A glutamate on a short helix lies at the centre of the site considered here, on a bacterial DUF2249 domain-containing protein. Beside it are a hydrophobic patch between the helix and a neighbouring strand, and an acidic turn that joins the two.

The target sequence is: MQLPTSDANKPHSIPTLNASEIPHAVRHGAIHGALGTLNVGEAMILIAPHNPVPLLKEVEAREEDFELDYLKEEENDFHIKFTRVS

The binder is a nanobody (VHH), with the starting sequence: EVQLVESGGGLVQPGGSLRLSCAASGFTISDYSMSWVRQAPGKGLEWIGRIKINGRTNYNPSLKSLVTISRDNSKNTLYLQMNSLRAEDTATYYCARAIGPATYNPLAGMDYWGQGTTVTVSS

Predicted complex (target, then binder):
């Protein structure tokens, strides 16, 4: 399942989710759903206004192994790439 | 107050084995990813491995055959078992607490560190 991030002119772009565009009540579930679709070697990017520490703990607790890459780390603007590595 | 206290270091002969302990207080270790890191004299920090919240372990590929990380949640204690020790394993060994998944730099993302325990491998 790919969350709504697509640009039809970027057929190989990494899916990108903006947490602020997901209603709060379903935000973590939607993000976990997206992470669950990734095969080994695949990635997604999360945009968030803060470092999402509670979510990061939840991701660390999953059966899959992920590695993070902080692509942008600014006040009110974090871009975090999650890559499934096993 | 979060504290991490390493112990079990000392002098060991080449080929020997040693188990290091890291006693945690002020938090529950099973709620966090926990890492071991070492620093040989005059060298930079070298990540050894981690135990994830779910209990799975990841290791530095160059050390994977020599080390095992475990924890005892009832004692709130992290362990590093080291086998077949060599002179190059002489170092100060630290435990550290991480908040989430590893970054591409496995030393990043650690918010608390222990004081370290020294292991000397000498014939």
């Amino acid at each position: 399942m790919q969350l709504p991030t697509s640009d039809a002119n970027k057929p190989h772009s990494i899916p990108t989710l903006n947490a602020s565009e997901i209603p709060h009540a379903v935000r973590h579930g939607a993000i976990h759903g997206a992470l669950g679709t990734l095969n080994v070697g695949e990635a997604m990017i999360l945009i968030a206004p803060h470092n999402p520490v509670p979510l990061l703990k939840e991701v660390e607790a999953r059966e899959e192994d992920f590695e993070l890459d902080y692509l942008k780390e600014e006040e009110n603007d974090f871009h975090i790439k999650f890559t499934r590595v096993s | 107050e979060v504290q991490l206290v390493e112990s079990g270091g000392g002098l060991v002969q080449p080929g020997g084995s040693l188990r290091l302990s890291c006693a945690a207080s002020g938090f529950t270790i099973s709620d966090y990813s926990m890492s071991w890191v070492r620093q040989a004299p005059g060298k930079g920090l070298e990540w050894i491995g981690r135990i994830k919240i779910n209990g799975r372990t990841n290791y530095n590929p160059s050390l994977k055959s020599l080390v095992t990380i475990s924890r005892d949640n009832s004692k709130n204690t992290l362990y590093l078992q080291m086998n077949s020790l060599r002179a190059e394993d002489t170092a100060t060994y630290y435990c550290a607490r991480a908040i989430g998944p590893a970054t591409y730099n496995p030393l990043a993302g650690m918010d608390y560190w222990g004081q370290g325990t020294t292991v000397t491998v000498s014939s």

All structures and effects on binding described here are computed, not measured. Residues are numbered sequentially along each chain, without an antibody numbering scheme.

The central glutamate is the target's Glu60. In the starting model, the binder's Ser33 in CDR1 hydrogen-bonds to it, CDR2 follows the target from Glu60 to Asp65, and CDR3 lies across the helix and the strand bearing the target's Leu68 and Tyr70. Each trial alters the best design so far and is compared with it.

Trial 1 makes K52F in CDR2, and predicted binding is reduced. The binder's lysine forms a salt bridge with the target's Asp65, hydrogen-bonds to its Glu64 backbone and rests against its Glu60. Phenylalanine can supply neither polar interaction, which probably explains the loss, although the variant yields no reliable model of the complex.

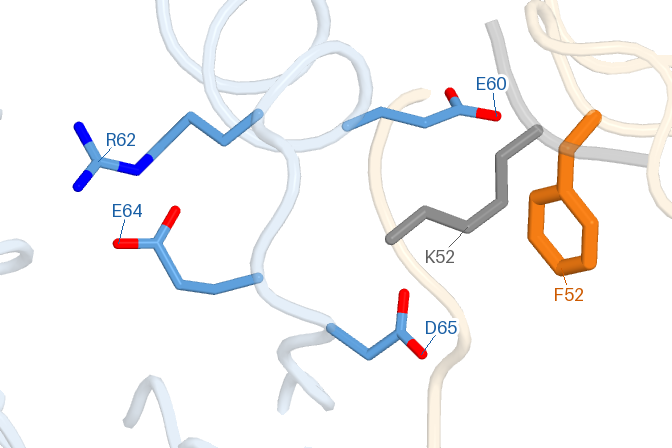
K52F beside the target's Glu60, Arg62, Glu64 and Asp65, with the old side chain in gray, the new in orange and target residues in blue. The close-ups each come from a single predicted structure, whose polar contacts are dashed; the text goes by what most predictions agree on, which may be fewer bonds.

With P101A in CDR3, trial 2 gives lower predicted affinity. The binder's proline nestles among the target's Leu56, Val59, Glu60 and Leu68. The variant cannot be placed with confidence, but alanine would presumably fill less of this largely hydrophobic patch and leave the loop more flexible.

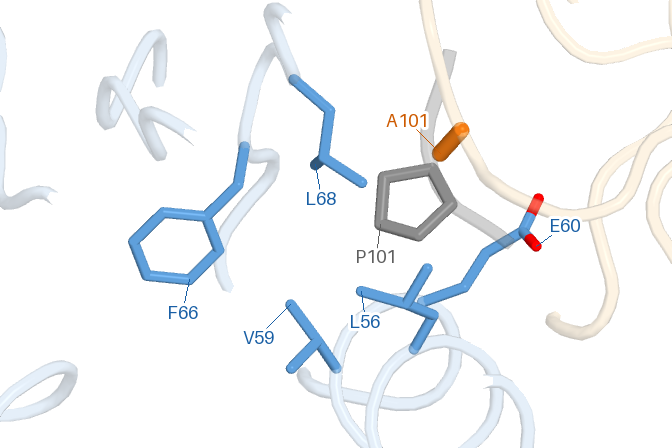
P101A among the target's Leu56, Val59, Glu60, Phe66 and Leu68.

Trial 3, G100Y, reduces predicted binding. This CDR3 glycine only grazes the target's Leu56 and Glu60. No dependable pose emerges for tyrosine, so it is only an inference that the ring is too bulky or that the loop needs glycine's backbone freedom.

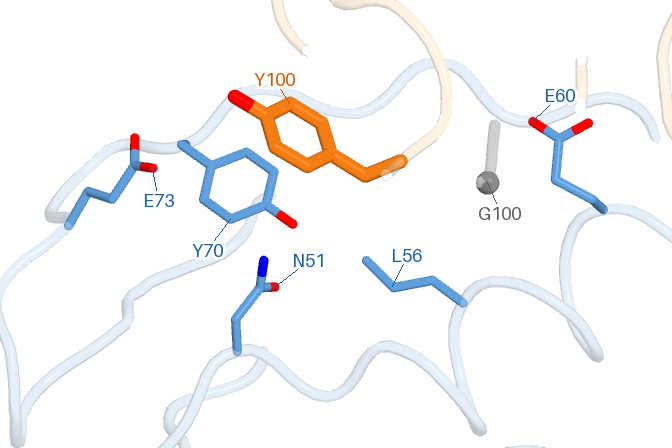
G100Y with the target's Asn51, Leu56, Glu60, Tyr70 and Glu73.

Trial 4 introduces I53Q in CDR2, and predicted affinity is far higher. Like isoleucine, glutamine lies against the target's Glu60 and Ala61, but its amide also hydrogen-bonds to the backbone of the target's Lys57. Elsewhere, the binder's Arg50 gains a salt bridge to the target's Asp65, while the binder's Ile99 loses contact with that lysine. Adding a hydrogen bond while preserving local packing seems to suit this polar face of the helix. The change is carried forward.

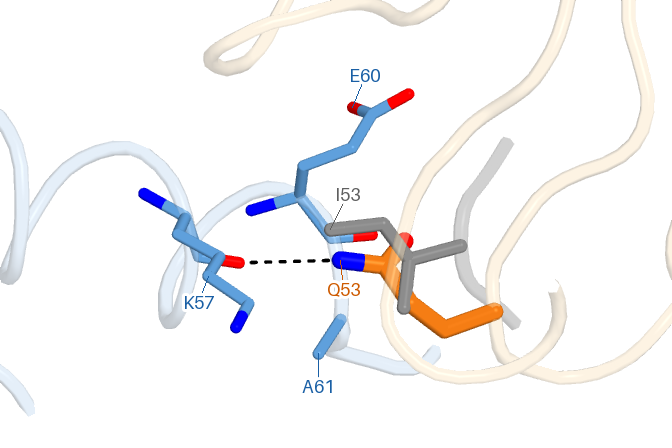
I53Q with the target's Lys57, Glu60 and Ala61.

In trial 5, S33G greatly reduces predicted binding. The binder's serine both touches and hydrogen-bonds to the target's Glu60, whereas glycine hardly reaches it. Losing the hydroxyl probably deprives the carboxylate of an important partner, and a new contact between the binder's Tyr104 and the target's Glu67 does not compensate.

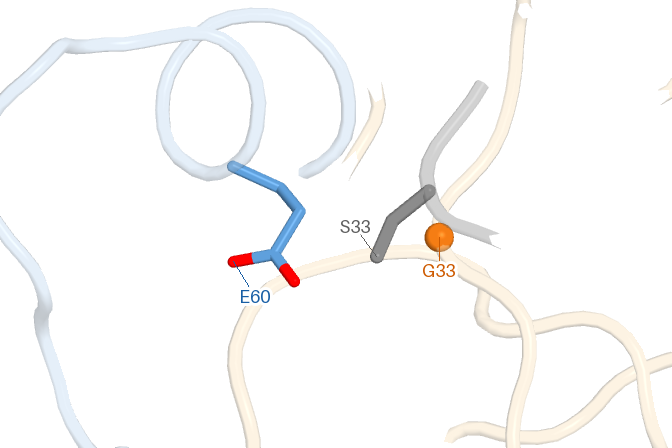
S33G beside the target's Glu60.

Trial 6 tests Y32Q, also in CDR1, and predicted affinity is lower. The binder's tyrosine leans on the target's Lys57, which glutamine only brushes. An aromatic ring likely offers the long lysine side chain a better surface, and the design falls behind even though its Thr103 gains contact with the target's Leu68.

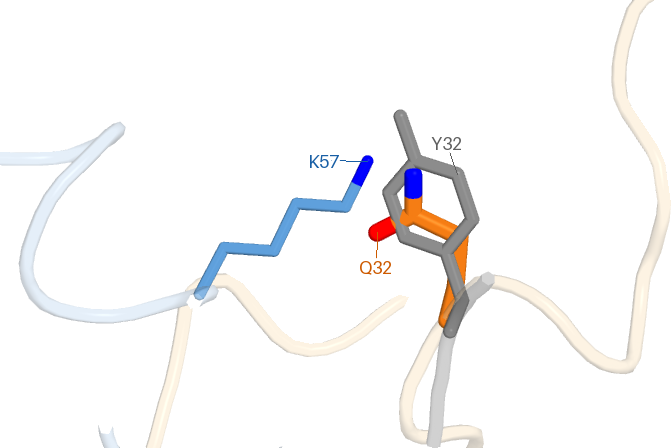
Y32Q beside the target's Lys57.

Trial 7 combines A102P/Y104R in CDR3, and predicted binding is improved. Proline keeps alanine's main-chain hydrogen bond to the target's Leu68 and may stiffen the loop. Where tyrosine skims the target's Glu67 and Leu68, arginine forms a salt bridge with its Asp69. The binder's Thr103 also settles against the target's Leu68. This trial cannot divide the credit between the two changes, and both are kept.

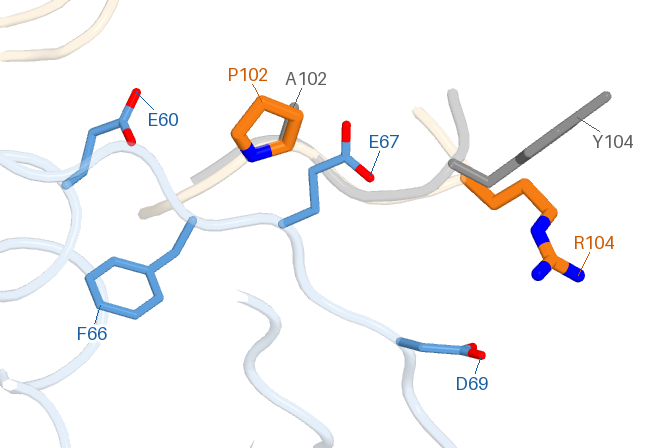
A102P/Y104R with the target's Glu60, Phe66, Glu67 and Asp69.

P102I/T103V, in trial 8, leaves predicted binding essentially unchanged. Isoleucine retains the main-chain bond to the target's Leu68, and valine, similar in shape to threonine, covers the same target residues, Leu68 and Tyr70. The binder's Arg104 adds packing against the target's Asp69, but the more hydrophobic pair brings no evident benefit and is not adopted.

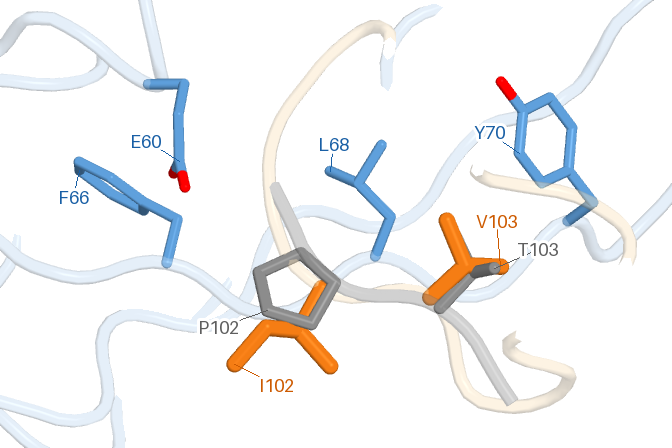
P102I/T103V with the target's Glu60, Phe66, Leu68 and Tyr70.

Trial 9 makes K52R, with about the same predicted affinity. Arginine preserves lysine's bonds to the target's Asp65 and to its Arg62 and Glu64 backbones, and adds a salt bridge and a backbone hydrogen bond at its Glu60. However, the binder's Arg56 loses its salt bridge to the target's Asp65, so gain and loss may cancel. Lysine stays.

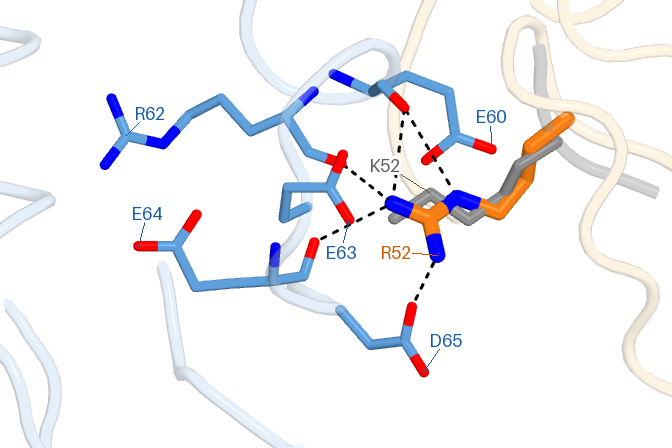
K52R with the target's Glu60, Arg62, Glu63, Glu64 and Asp65.

After P101N in trial 10's parent design is set aside for the moment, trial 10 itself tests P102L, and predicted binding is about unchanged. Leucine makes the same main-chain hydrogen bond to the target's Leu68 as proline. A contact made through the backbone plausibly explains why this design tolerates the exchange. Proline is retained.

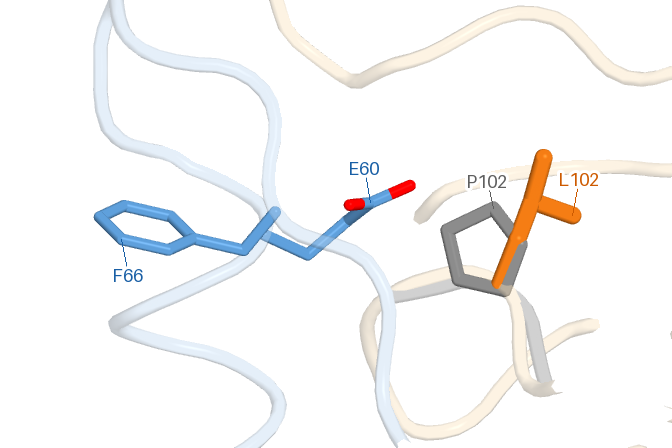
P102L near the target's Glu60 and Phe66.

In trial 11, P101N gives far lower predicted affinity. In the best design so far, this proline contacts the target's Leu56, Val59, Glu60, Phe66 and Leu68. The asparagine variant has no trustworthy pose, but a polar amide would be costly to bury here. Together with the alanine result, this suggests that the patch favors proline's rigid, nonpolar ring.

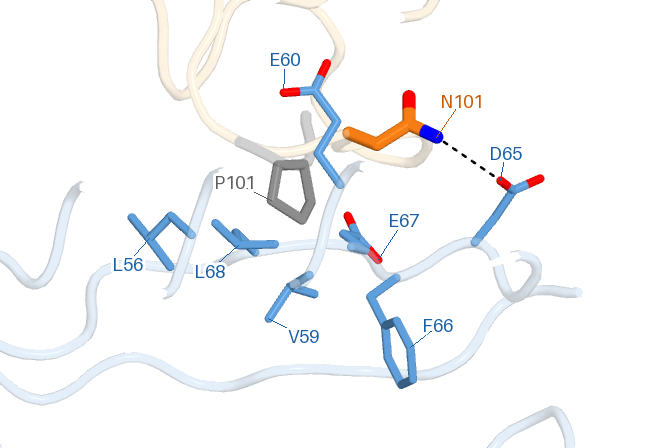
P101N with target residues including Leu56, Val59, Glu60, Phe66 and Leu68.

Trial 12 introduces T103R, and predicted affinity is higher. Arginine maintains threonine's packing against the target's Leu68 and Tyr70 and extends to a salt bridge with its Glu73. The likely advantage is that the aliphatic stem serves the hydrophobic surface while the charged tip reaches an acid beyond threonine's range. This variant becomes the best design so far.

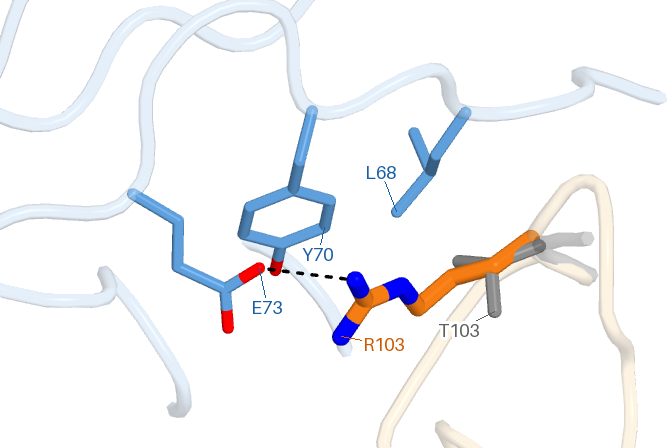
T103R with the target's Leu68, Tyr70 and Glu73.

Trial 13 pairs K52Q/Q53D, and predicted binding is sharply reduced. The binder's Gln52 scarcely meets the target's Glu60 and lacks lysine's bonds to the acidic turn. Its Asp53 loses the hydrogen bond to the target's Lys57 backbone and brings negative charge against the target's Glu60. The binder's Arg50 also loses its salt bridges to the target's Glu60 and Asp65, and its Ser33 packs less well. Making CDR2 more negative probably conflicts with this acidic surface, though neither change can be blamed alone.

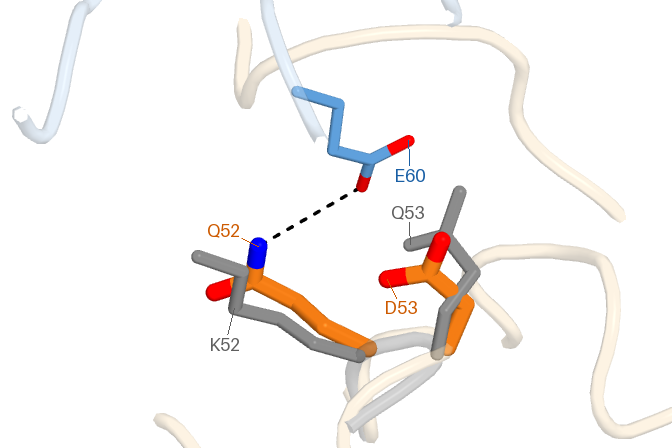
K52Q/Q53D near the target's Glu60, with the old binder superimposed on the new pose.

With G100I in trial 14, predicted affinity is much lower. Isoleucine packs against the target's Leu56, which glycine only approaches, and the binder's Ile99 gains contact with the target's Lys57. Yet the binder's Tyr32 and Gln53 lose their respective packing and hydrogen bond with that lysine, and its Arg50 loses the bridge to the target's Asp65. A side chain here appears to displace the other loops, a cost that outweighs the local contact.

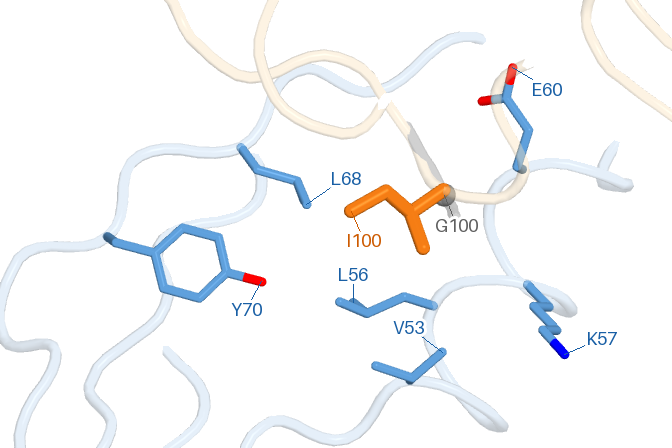
G100I with the target's Val53, Leu56, Lys57, Glu60, Leu68 and Tyr70.

Trial 15 tests N54R in CDR2, and predicted binding stays about level. Asparagine is only loosely in touch with the target's Arg62 and Glu63, while arginine hydrogen-bonds to the target's Ala61 backbone and forms a salt bridge with its Glu63. The contacts do not explain the absence of a gain, and the change is not kept.

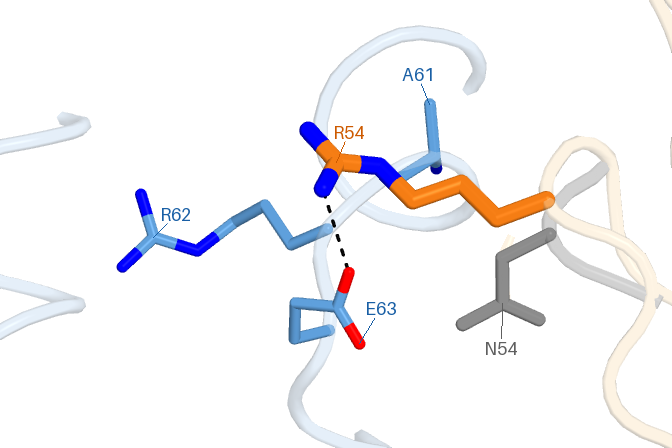
N54R with the target's Ala61, Arg62 and Glu63.

In trial 16, P102A reduces predicted binding. Alanine keeps the position's own main-chain bond to the target's Leu68, but the binder's Arg103 loses its salt bridge to the target's Glu73, and the binder's Arg104 loses its main-chain bond to the target's Leu68. Proline thus seems to act indirectly, by holding its neighbours in place along the strand.

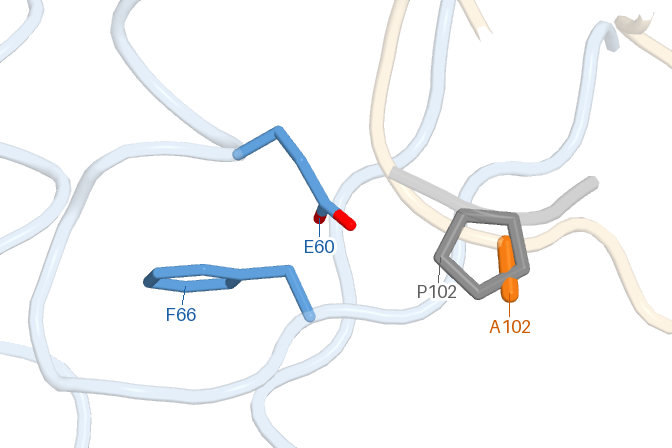
P102A near the target's Glu60 and Phe66.

Trial 17 combines G100E/R103S, and predicted affinity is far lower. Glutamate contacts the target's Leu56, Leu68 and Tyr70, hydrogen-bonding to the tyrosine, and the binder's Asn58 gains a bond to the target's Asp65. Serine still touches the target's Leu68 but gives up its Tyr70 and Glu73. An acid on a hydrophobic patch, the loss of glycine and the missing salt bridge could each contribute, and the trial does not separate them.

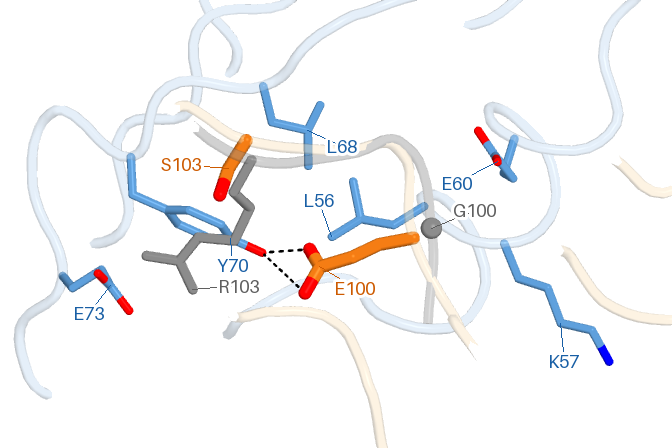
G100E/R103S with the target's Leu56, Lys57, Glu60, Leu68, Tyr70 and Glu73.

Trial 18 makes P102L again, now with Arg103 in the binder, and predicted binding is reduced. Leucine preserves the main-chain bond to the target's Leu68, but, as with alanine, the two adjacent binder arginines lose the bridge to the target's Glu73 and the further bond to its Leu68 backbone. The same change is neutral in trial 10, which suggests that proline matters more once there is an arginine at position 103 to orient.

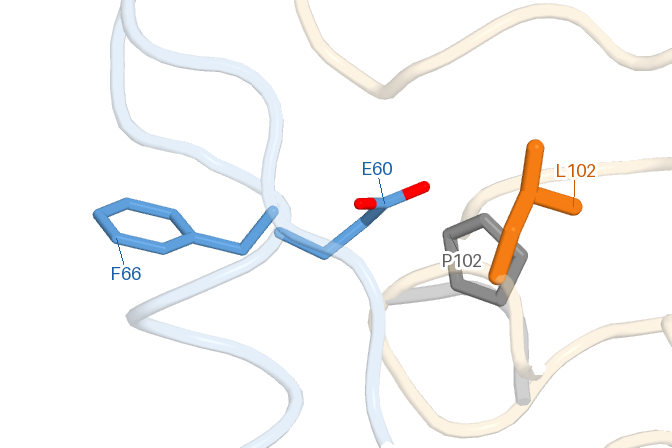
P102L with the target's Glu60 and Phe66.

The best design overall is that of trial 12, which carries I53Q/A102P/T103R/Y104R. Its predicted affinity is far higher than that of the starting design, and its interface is modelled with confidence.

Its sequence is: EVQLVESGGGLVQPGGSLRLSCAASGFTISDYSMSWVRQAPGKGLEWIGRIKQNGRTNYNPSLKSLVTISRDNSKNTLYLQMNSLRAEDTATYYCARAIGPPRRNPLAGMDYWGQGTTVTVSS

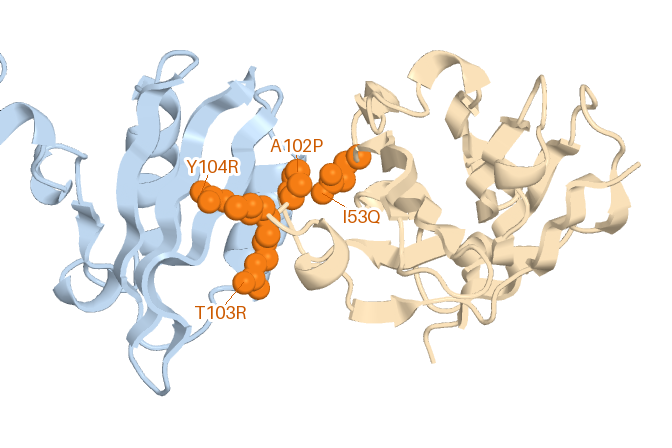
The whole final complex, with the target in pale blue, the binder in pale orange and side chains that differ from the start as orange spheres.

The predictions favor a binder that meets the target's Glu60 and Asp65 with hydrogen-bond donors and positive charge, supplied here by the binder's Ser33, Arg50, Lys52 and Arg56, with arginine serving about equally at position 52. Around the target's Lys57, they favor an aromatic ring at binder position 32 and a glutamine at 53 that can reach the helix backbone. In CDR3, they favor glycine at 100, proline at 101 on the hydrophobic patch, and proline at 102 followed by two arginines that reach the target's Glu73 and Asp69. They weigh against bulk at binder position 100, a smaller or polar residue at 101, removal of the hydroxyl at 33, and a more negative surface facing the target's acids. Extra contacts alone do not ensure higher predicted affinity, particularly when they come at the expense of those the neighbouring residues already make.